# A minibinder on the strands of a Bacillales lipoprotein

The starting design was a 91-residue minibinder modelled against a lipoprotein from Bacillales, whose sequence here may represent a single domain. None of these binders was made or assayed, and all structures and binding effects are predictions.

Target: MKKILPLLLFTILTLTACTETTDNTKNKVTDNKTTNYNYEFIGESEHWEAEYIYQGTETTRKNDKGVISYSNKDNYELVLKFKGSLKELSSMKKLEYSFKTNSSSGESKAEFPEPPKERVFTSRGSSEGGAKVDKDEVIQVHVKWNESEESFELHNKKK

Starting design: MLDFEVESYEVLSEDDDSTSYRVTLRLRVNGRPLTQSLEVSAVGSRSSAETDEGDPVVVSDARLDRKDGKPYLFVTVRVNDEPPVEREFEL

Folding the sequences together gives this model.
């Protein structure tokens, strides 16, 4: 049987080391900058609203030879809200949704033996050592429910 | 070279219709560490990402199933065009 194509989401990265030094236990860090970030990407379609809440910490270190290293630790929450009537919601038997950033993607799949009672569906992921989602990125969302499907973009809520 | 293992897991929900876990994977992709967490259930999950240098890492299937009455996690990961690596973990 072909695999069921549900996805669970996260931003995945291997840590890209920018340093060539053999040992950093004795390296003198002359500049150490930690930046926390929190982005909120939003968008909608005829039947759906979505929010991709993305936050994390990026650390940049520079040693006394000017070598720069980066690390990134992040998490996201995708919040998907159905805008149709409760009657339309009560007929939902399947829900598949996905997101795609420039560097990552994820899909989620749910089947409802009994109809959902809530309009909101969430999924979460996290990573350490992966690429950061850019604040100006456009995130693609695709949603399929029963025999219907829609696609739309999410944009950072801040200008 | 790809190596990965389950670092930790926790139950997110259990009911008659579904069970889900948050699973943290620890991966090494060409010697580089990557840790990620994901939510998994019986219906399976997939995801993808790229490193800063553009190496795609694809979790092509991550799903829960029972084996001899015990919960198991089945994970398939592929890096670039290399053959996928499948592993199973008793939870």
């Amino acid at each position: 049987m072909k695999k069921i194509l549900p996805l669970l989401l996260f931003t995945i990265l291997t840590l890209t080391a920018c340093t060539e030094t053999t040992d950093n236990t004795k390296n003198k860090v002359t500049d150490n900058k930690t930046t926390n970030y929190n982005y909120e990407f939003i968008g909608e379609s005829e039947h759906w609203e979505a929010e991709y809440i993305y936050q994390g910490t990026e650390t940049t270190r520079k040693n006394d030879k000017g070598v720069i290293s980066y690390s990134n630790k992040d998490n996201y929450e995708l919040v998907l809200k159905f805008k149709g009537s409760l009657k339309e919601l009560s007929s939902m038997k399947k829900l598949e949704y996905s997101f795609k950033t420039n560097s990552s993607s994820g899909e989620s799949k749910a089947e409802f033996p009994e109809p959902p009672k809530e309009r909101v569906f969430t999924s979460r992921g996290s990573s350490e050592g992966g690429a950061k989602v850019d604040k100006d990125e456009v995130i693609q969302v695709h949603v399929k429910w029963n025999e219907s499907e829609e696609s739309f973009e999410l944009h950072n809520k801040k200008k | 070279m790809l190596d990965f293992e389950v670092e930790s897991y926790e139950v997110l929900s259990e009911d008659d219709d579904s069970t889900s876990y948050r699973v943290t994977l620890r991966l090494r992709v060409n010697g580089r560490p990557l840790t990620q967490s994901l939510e998994v259930s019986a219906v399976g999950s997939r995801s993808s990402a790229e490193t800063d240098e553009g190496d795609p890492v694809v979790v092509s299937d991550a799903r829960l199933d029972r084996k001899d009455g015990k919960p198991y996690l089945f994970v398939t990961v592929r890096v670039n065009d290399e053959p996928p690596v499948e592993r199973e973990f008793e939870l």

The binder sat against a serine- and glycine-rich region, pairing backbone to backbone with target strands. On its third strand, T35 and S37 paired with target E128 and S126. On its fourth, R46, S48 and E50 paired with target E107, S105 and S103. Around them, binder L34, V43 and D17 rested against target G129, K109 and P113, respectively. Binder E39 hydrogen-bonded to the backbone of target R124, with binder R22 nearby.

Each step mutated the best design so far, called the baseline.

## Step 1: R22Y and S47M

Predicted affinity rose when R22Y and S47M were introduced together. On the binder's second strand, R22 had placed a positive charge near target R124. Tyrosine instead lay against target R124 and G125 and hydrogen-bonded to the backbone and side chain of S126. The pose shifted, and binder E39 gained a salt bridge to target R124.

Binder M47, like the serine before it, only grazed target S105 and G106, although it also reached Y76 and S126. Relief of repulsion and the tyrosine's contacts offer a plausible explanation, but this step did not separate the mutations. Both entered the baseline.

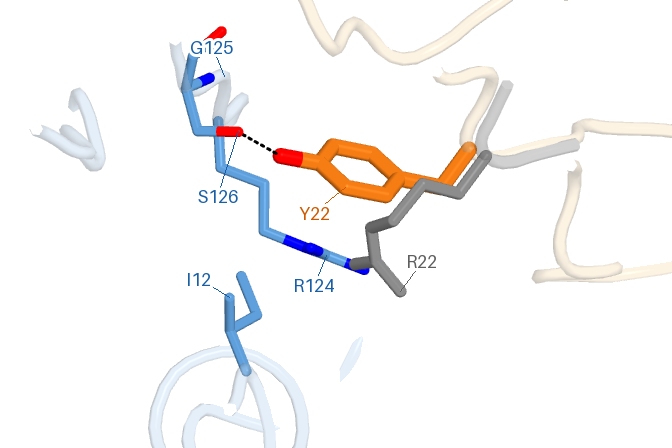
R22Y beside target R124, G125 and S126, with the old binder laid onto the new pose, the old side chain gray, the new one orange and target residues blue. Here and below, any dashes link polar atoms that lie close in one sampled model; the text follows the consensus of the predictions, so the two can differ.

## Step 2: D15R and D52F

The loop mutations D15R and D52F brought a steep fall in predicted affinity. Binder D15 had made no consistent target contact, whereas D52 had shared a backbone hydrogen bond with target G129. The variant could not be placed reliably on the target. Its location makes D52F the likelier cause, though D15R cannot be excluded. Neither was kept.

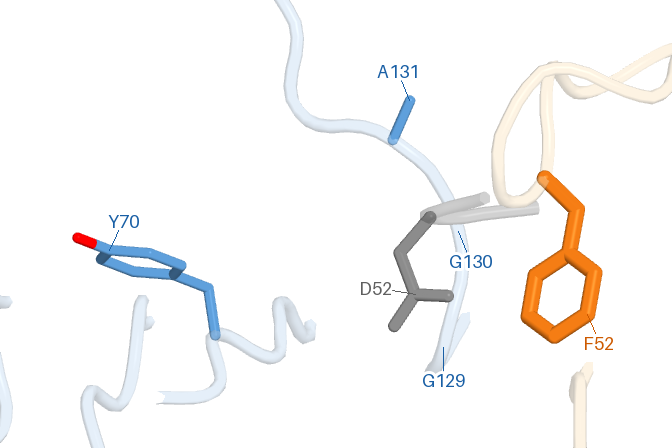
D52F near target Y70, G129, G130 and A131, with the variant laid onto the earlier pose.

## Step 3: S48N

With S48N, on the fourth strand, predicted affinity fell. Asparagine preserved the backbone pairing and a side-chain hydrogen bond with target S105, but lost serine's additional bond to that residue's backbone. Elsewhere, binder Y22 lost its bond to the backbone of target S126, and binder E39 lost its packing and backbone contact with target R124. The larger amide may have disturbed a close fit between the strands. Serine stayed.

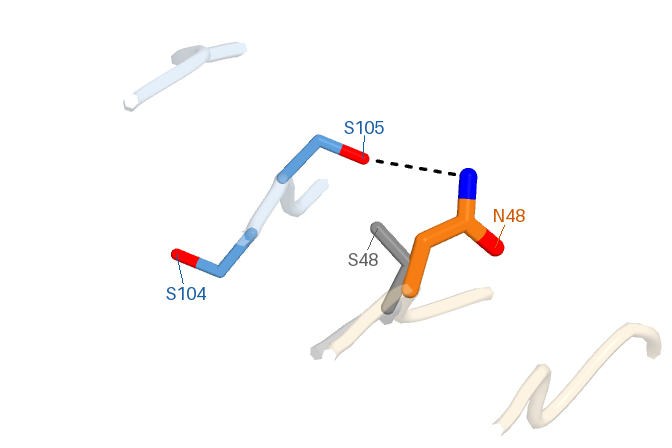
S48N beside target S104 and S105.

## Step 4: Y22F and E39A

Combining Y22F with E39A made predicted affinity fall sharply. Phenylalanine lacked the hydroxyl with which tyrosine could bond to target S126, and alanine lacked the carboxylate that had formed a salt bridge with target R124. No dependable pose emerged. Either loss, or both, could have been responsible, and the pair was discarded.

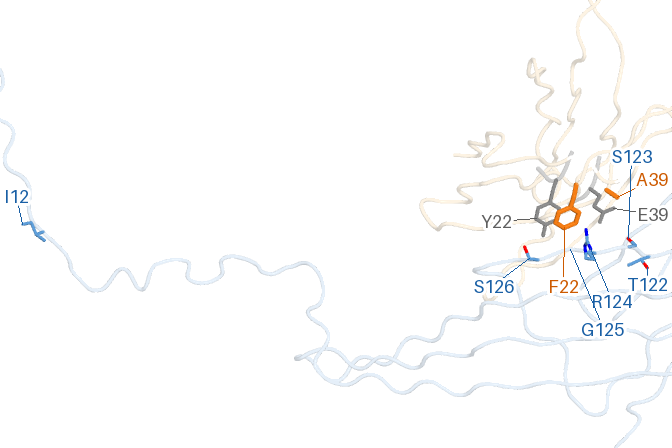
Y22F and E39A with the target stretch from T122 to S126.

## Step 5: A49R

A49R produced a large rise in predicted affinity. From the fourth strand, alanine had scarcely reached target S103 and S104. Arginine lay against target S104, S127 and G130, hydrogen-bonded to S127 and formed a salt bridge with D74. The pose shifted, and binder D52 settled against target G129. A long side chain probably filled space that alanine had left open, although this step could not distinguish reach from charge. R49 joined the baseline.

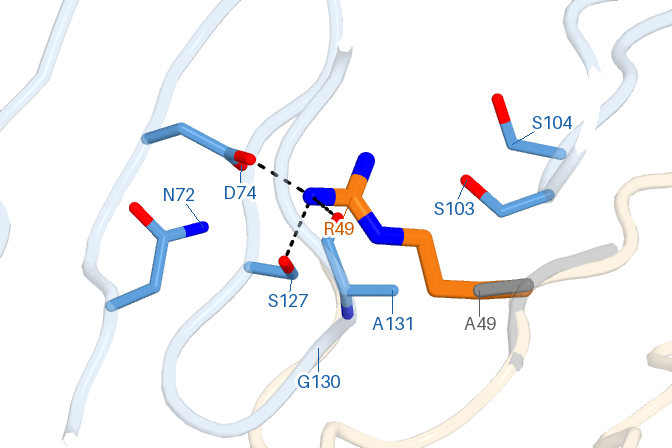
A49R among target D74, S104, S127 and G130.

## Step 6: E10D and S48K

Predicted affinity fell far below the baseline with E10D and S48K. Binder E10, on the first strand, had only brushed target R124, while S48 had been paired with target S105. The variant's placement was uncertain. Crowding by lysine would agree with the earlier result for asparagine, but E10D may have contributed. Both were dropped.

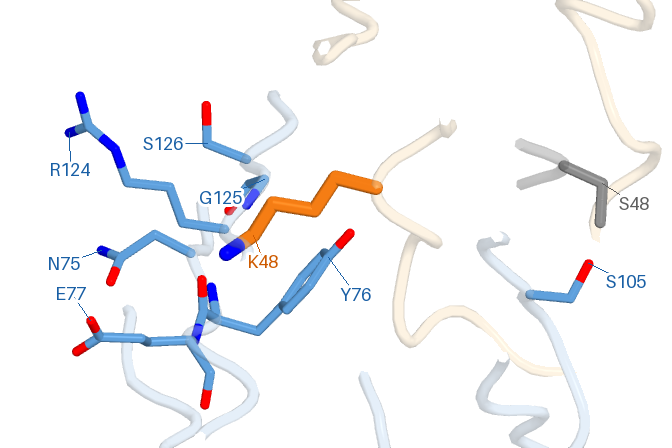
S48K near target Y76, S105 and G125, with the variant laid onto the earlier pose.

## Step 7: Y22R

The reversion Y22R caused a large fall in predicted affinity. It removed the ring that had covered target R124 and G125, along with the hydrogen bonds to S126, and left no convincing pose. Renewed repulsion from target R124 may have compounded those losses. Made alone, this mutation showed that the modelled baseline strongly preferred tyrosine to arginine here, and Y22 remained.

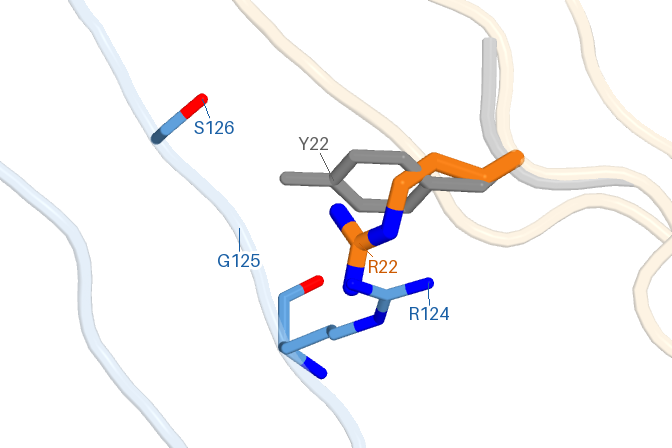
Y22R beside target R124, G125 and S126, with the variant laid onto the earlier pose.

## Step 8: L34Y and T35P

When the third strand received L34Y and T35P, predicted affinity fell steeply. Binder L34 had rested on target G129, and T35 had paired with the backbone of target E128. The new complex could not be modelled with confidence. Proline lacks an amide hydrogen and often disrupts strands, so it is a reasonable suspect, but the bulkier tyrosine was not tried separately. The baseline was retained.

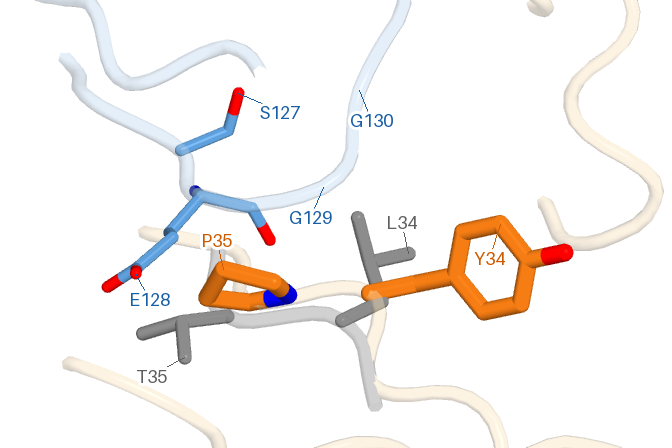
L34Y and T35P along target S127 to G130, with the variant laid onto the earlier pose.

## Step 9: Q36L

A rise in predicted affinity followed Q36L, also on the third strand. Glutamine and leucine both made only glancing contact with target S126 and S127, and binder M47 lost packing against target Y76. These contacts do not explain the gain. Leucine may have stabilized the binder's own strand, though that is conjecture. L36 was carried forward.

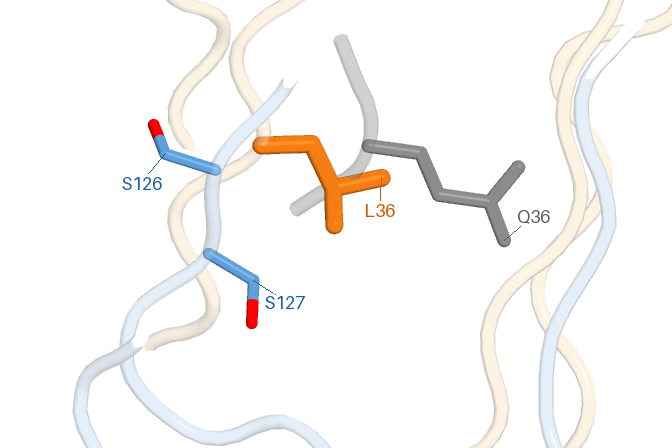
Q36L beside target S126 and S127.

## Step 10: L12D and D15Y

Predicted affinity fell with L12D and D15Y. On the first strand, aspartate turned leucine's faint contact with target R124 into a salt bridge, while binder position 15 still had no lasting contact. The cost of desolvating a charge, or an effect of either mutation on the binder's fold, may have outweighed the new bridge. Neither mutation was adopted.

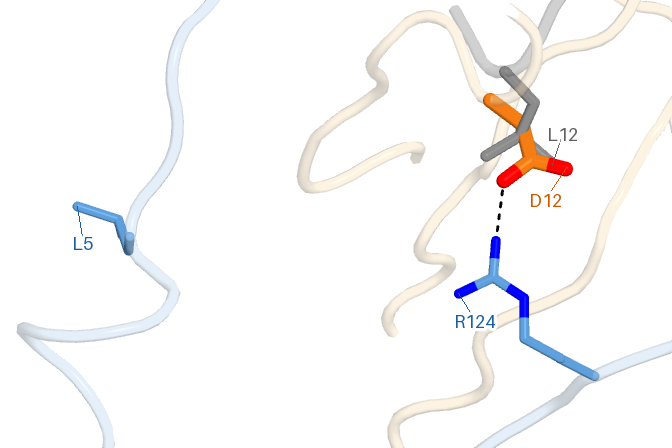
L12D with target L5 and R124.

## Step 11: P33W

P33W left predicted affinity essentially unchanged. At this third-strand position, tryptophan merely skimmed target E128 and G129, as proline had. The large ring apparently found no useful surface to cover, and the baseline kept proline.

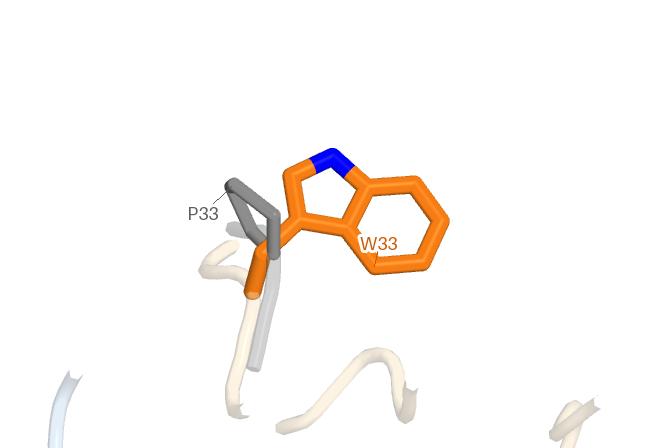
P33W, with no target residue close enough to be drawn.

## Step 12: E50Y

Predicted affinity held about level with E50Y. Like glutamate, tyrosine made backbone hydrogen bonds from the fourth strand to target S103 and A131 and lay against S103. This position seemed to work mainly through its backbone, which either residue could supply. E50 was retained.

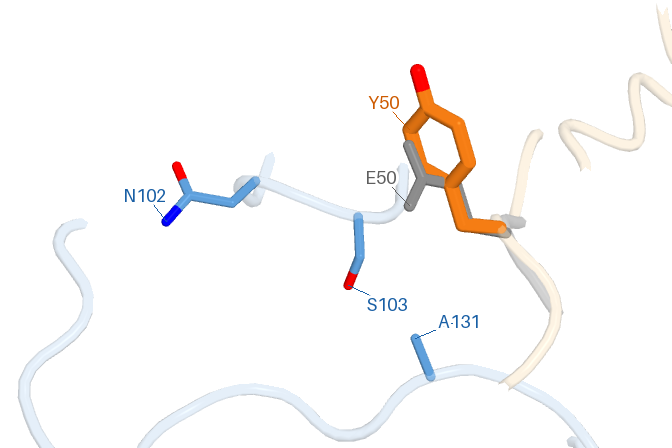
E50Y beside target N102, S103 and A131.

## Step 13: T51I

After T51I, predicted affinity fell sharply. This fourth-strand threonine had made only light contact with the target loop from G129 to A131, yet the variant had no reliable pose. Such slight contacts do not account for the loss, though the missing hydroxyl or added bulk may have disturbed neighbouring backbone bonds. Threonine stayed.

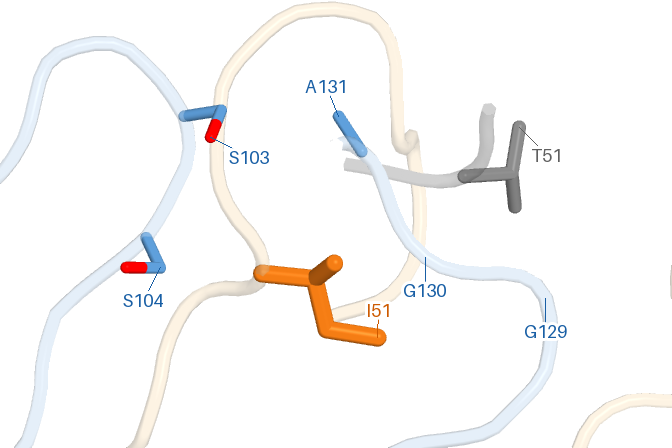
T51I near target S103, S104 and G129 to A131, with the variant laid onto the earlier pose.

## Step 14: L38I and D52M

Together, L38I and D52M gave a large fall in predicted affinity. Binder L38, on the third strand, had grazed target R124, while D52 had nestled against target G129 and bonded to its backbone. The variant adopted a different pose in which neither position kept regular contact. Both variants lacking D52 had now fared poorly, suggesting that aspartate supported this loop, but each carried another mutation. The pair was rejected.

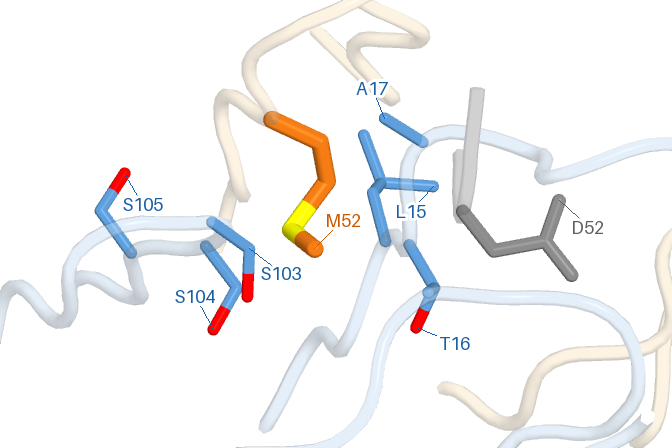
D52M with target L15 to A17 and S103 to S105, with the old binder laid onto the new pose.

## Step 15: R49M

R49M made little difference to predicted affinity. Arginine's salt bridge to target D74, hydrogen bonds to S127 and A131, and contact with S104 gave way to methionine packing against target S127 and G130. Binder S48 also lost a bond to the backbone of target S105. Since an uncharged chain served about as well, the earlier gain over alanine probably owed more to filling space than to charge. The baseline kept R49.

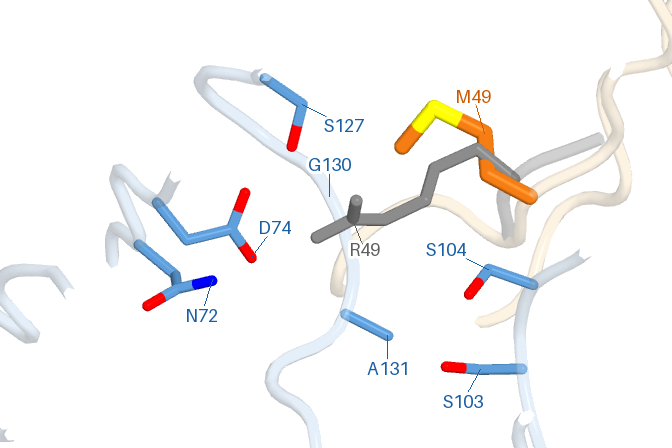
R49M among target D74, S104, S127, G130 and A131.

## The resulting design: R22Y, Q36L, S47M and A49R

The best design was the baseline established in step 9. Its predicted affinity stood far above that of the start, and its interface was modelled with confidence.

Final design: MLDFEVESYEVLSEDDDSTSYYVTLRLRVNGRPLTLSLEVSAVGSRMSRETDEGDPVVVSDARLDRKDGKPYLFVTVRVNDEPPVEREFEL

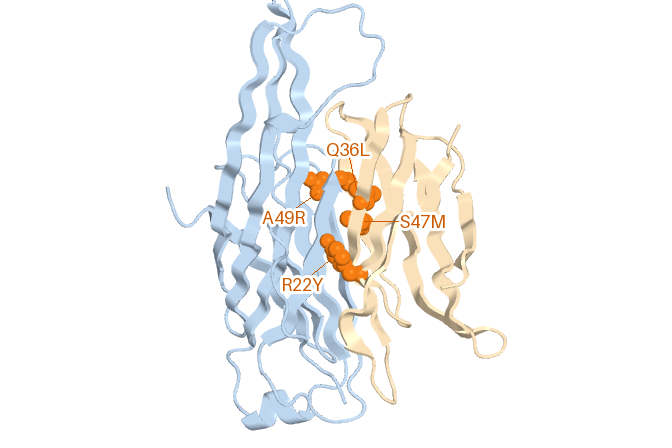
The final complex, with the target pale blue, the binder pale orange and the side chains that differ from the start as orange spheres.

## What the target wants from a binder

The predictions favored a framework of backbone hydrogen bonds, joining binder T35 and S37 to target E128 and S126, binder R46, S48 and E50 to target E107, S105 and S103, and binder D52 to target G129. On that framework, they favored tyrosine at binder position 22, lying across target R124 to S126, alongside a glutamate at 39 that complemented target R124. Binder position 48 did best with a small serine, and 49 with a long side chain, either arginine or methionine. Leucine was preferred to glutamine at 36 for unclear reasons, while the contribution of M47 was never isolated. Aromatic residues at 33 and 50 were tolerated without benefit.

The predictions argued against arginine at binder position 22, asparagine at 48 and isoleucine at 51. With less certainty, because the mutations came in pairs, they also discouraged lysine at 48, proline at 35, replacing D52, and removing the polar groups of Y22 and E39 together.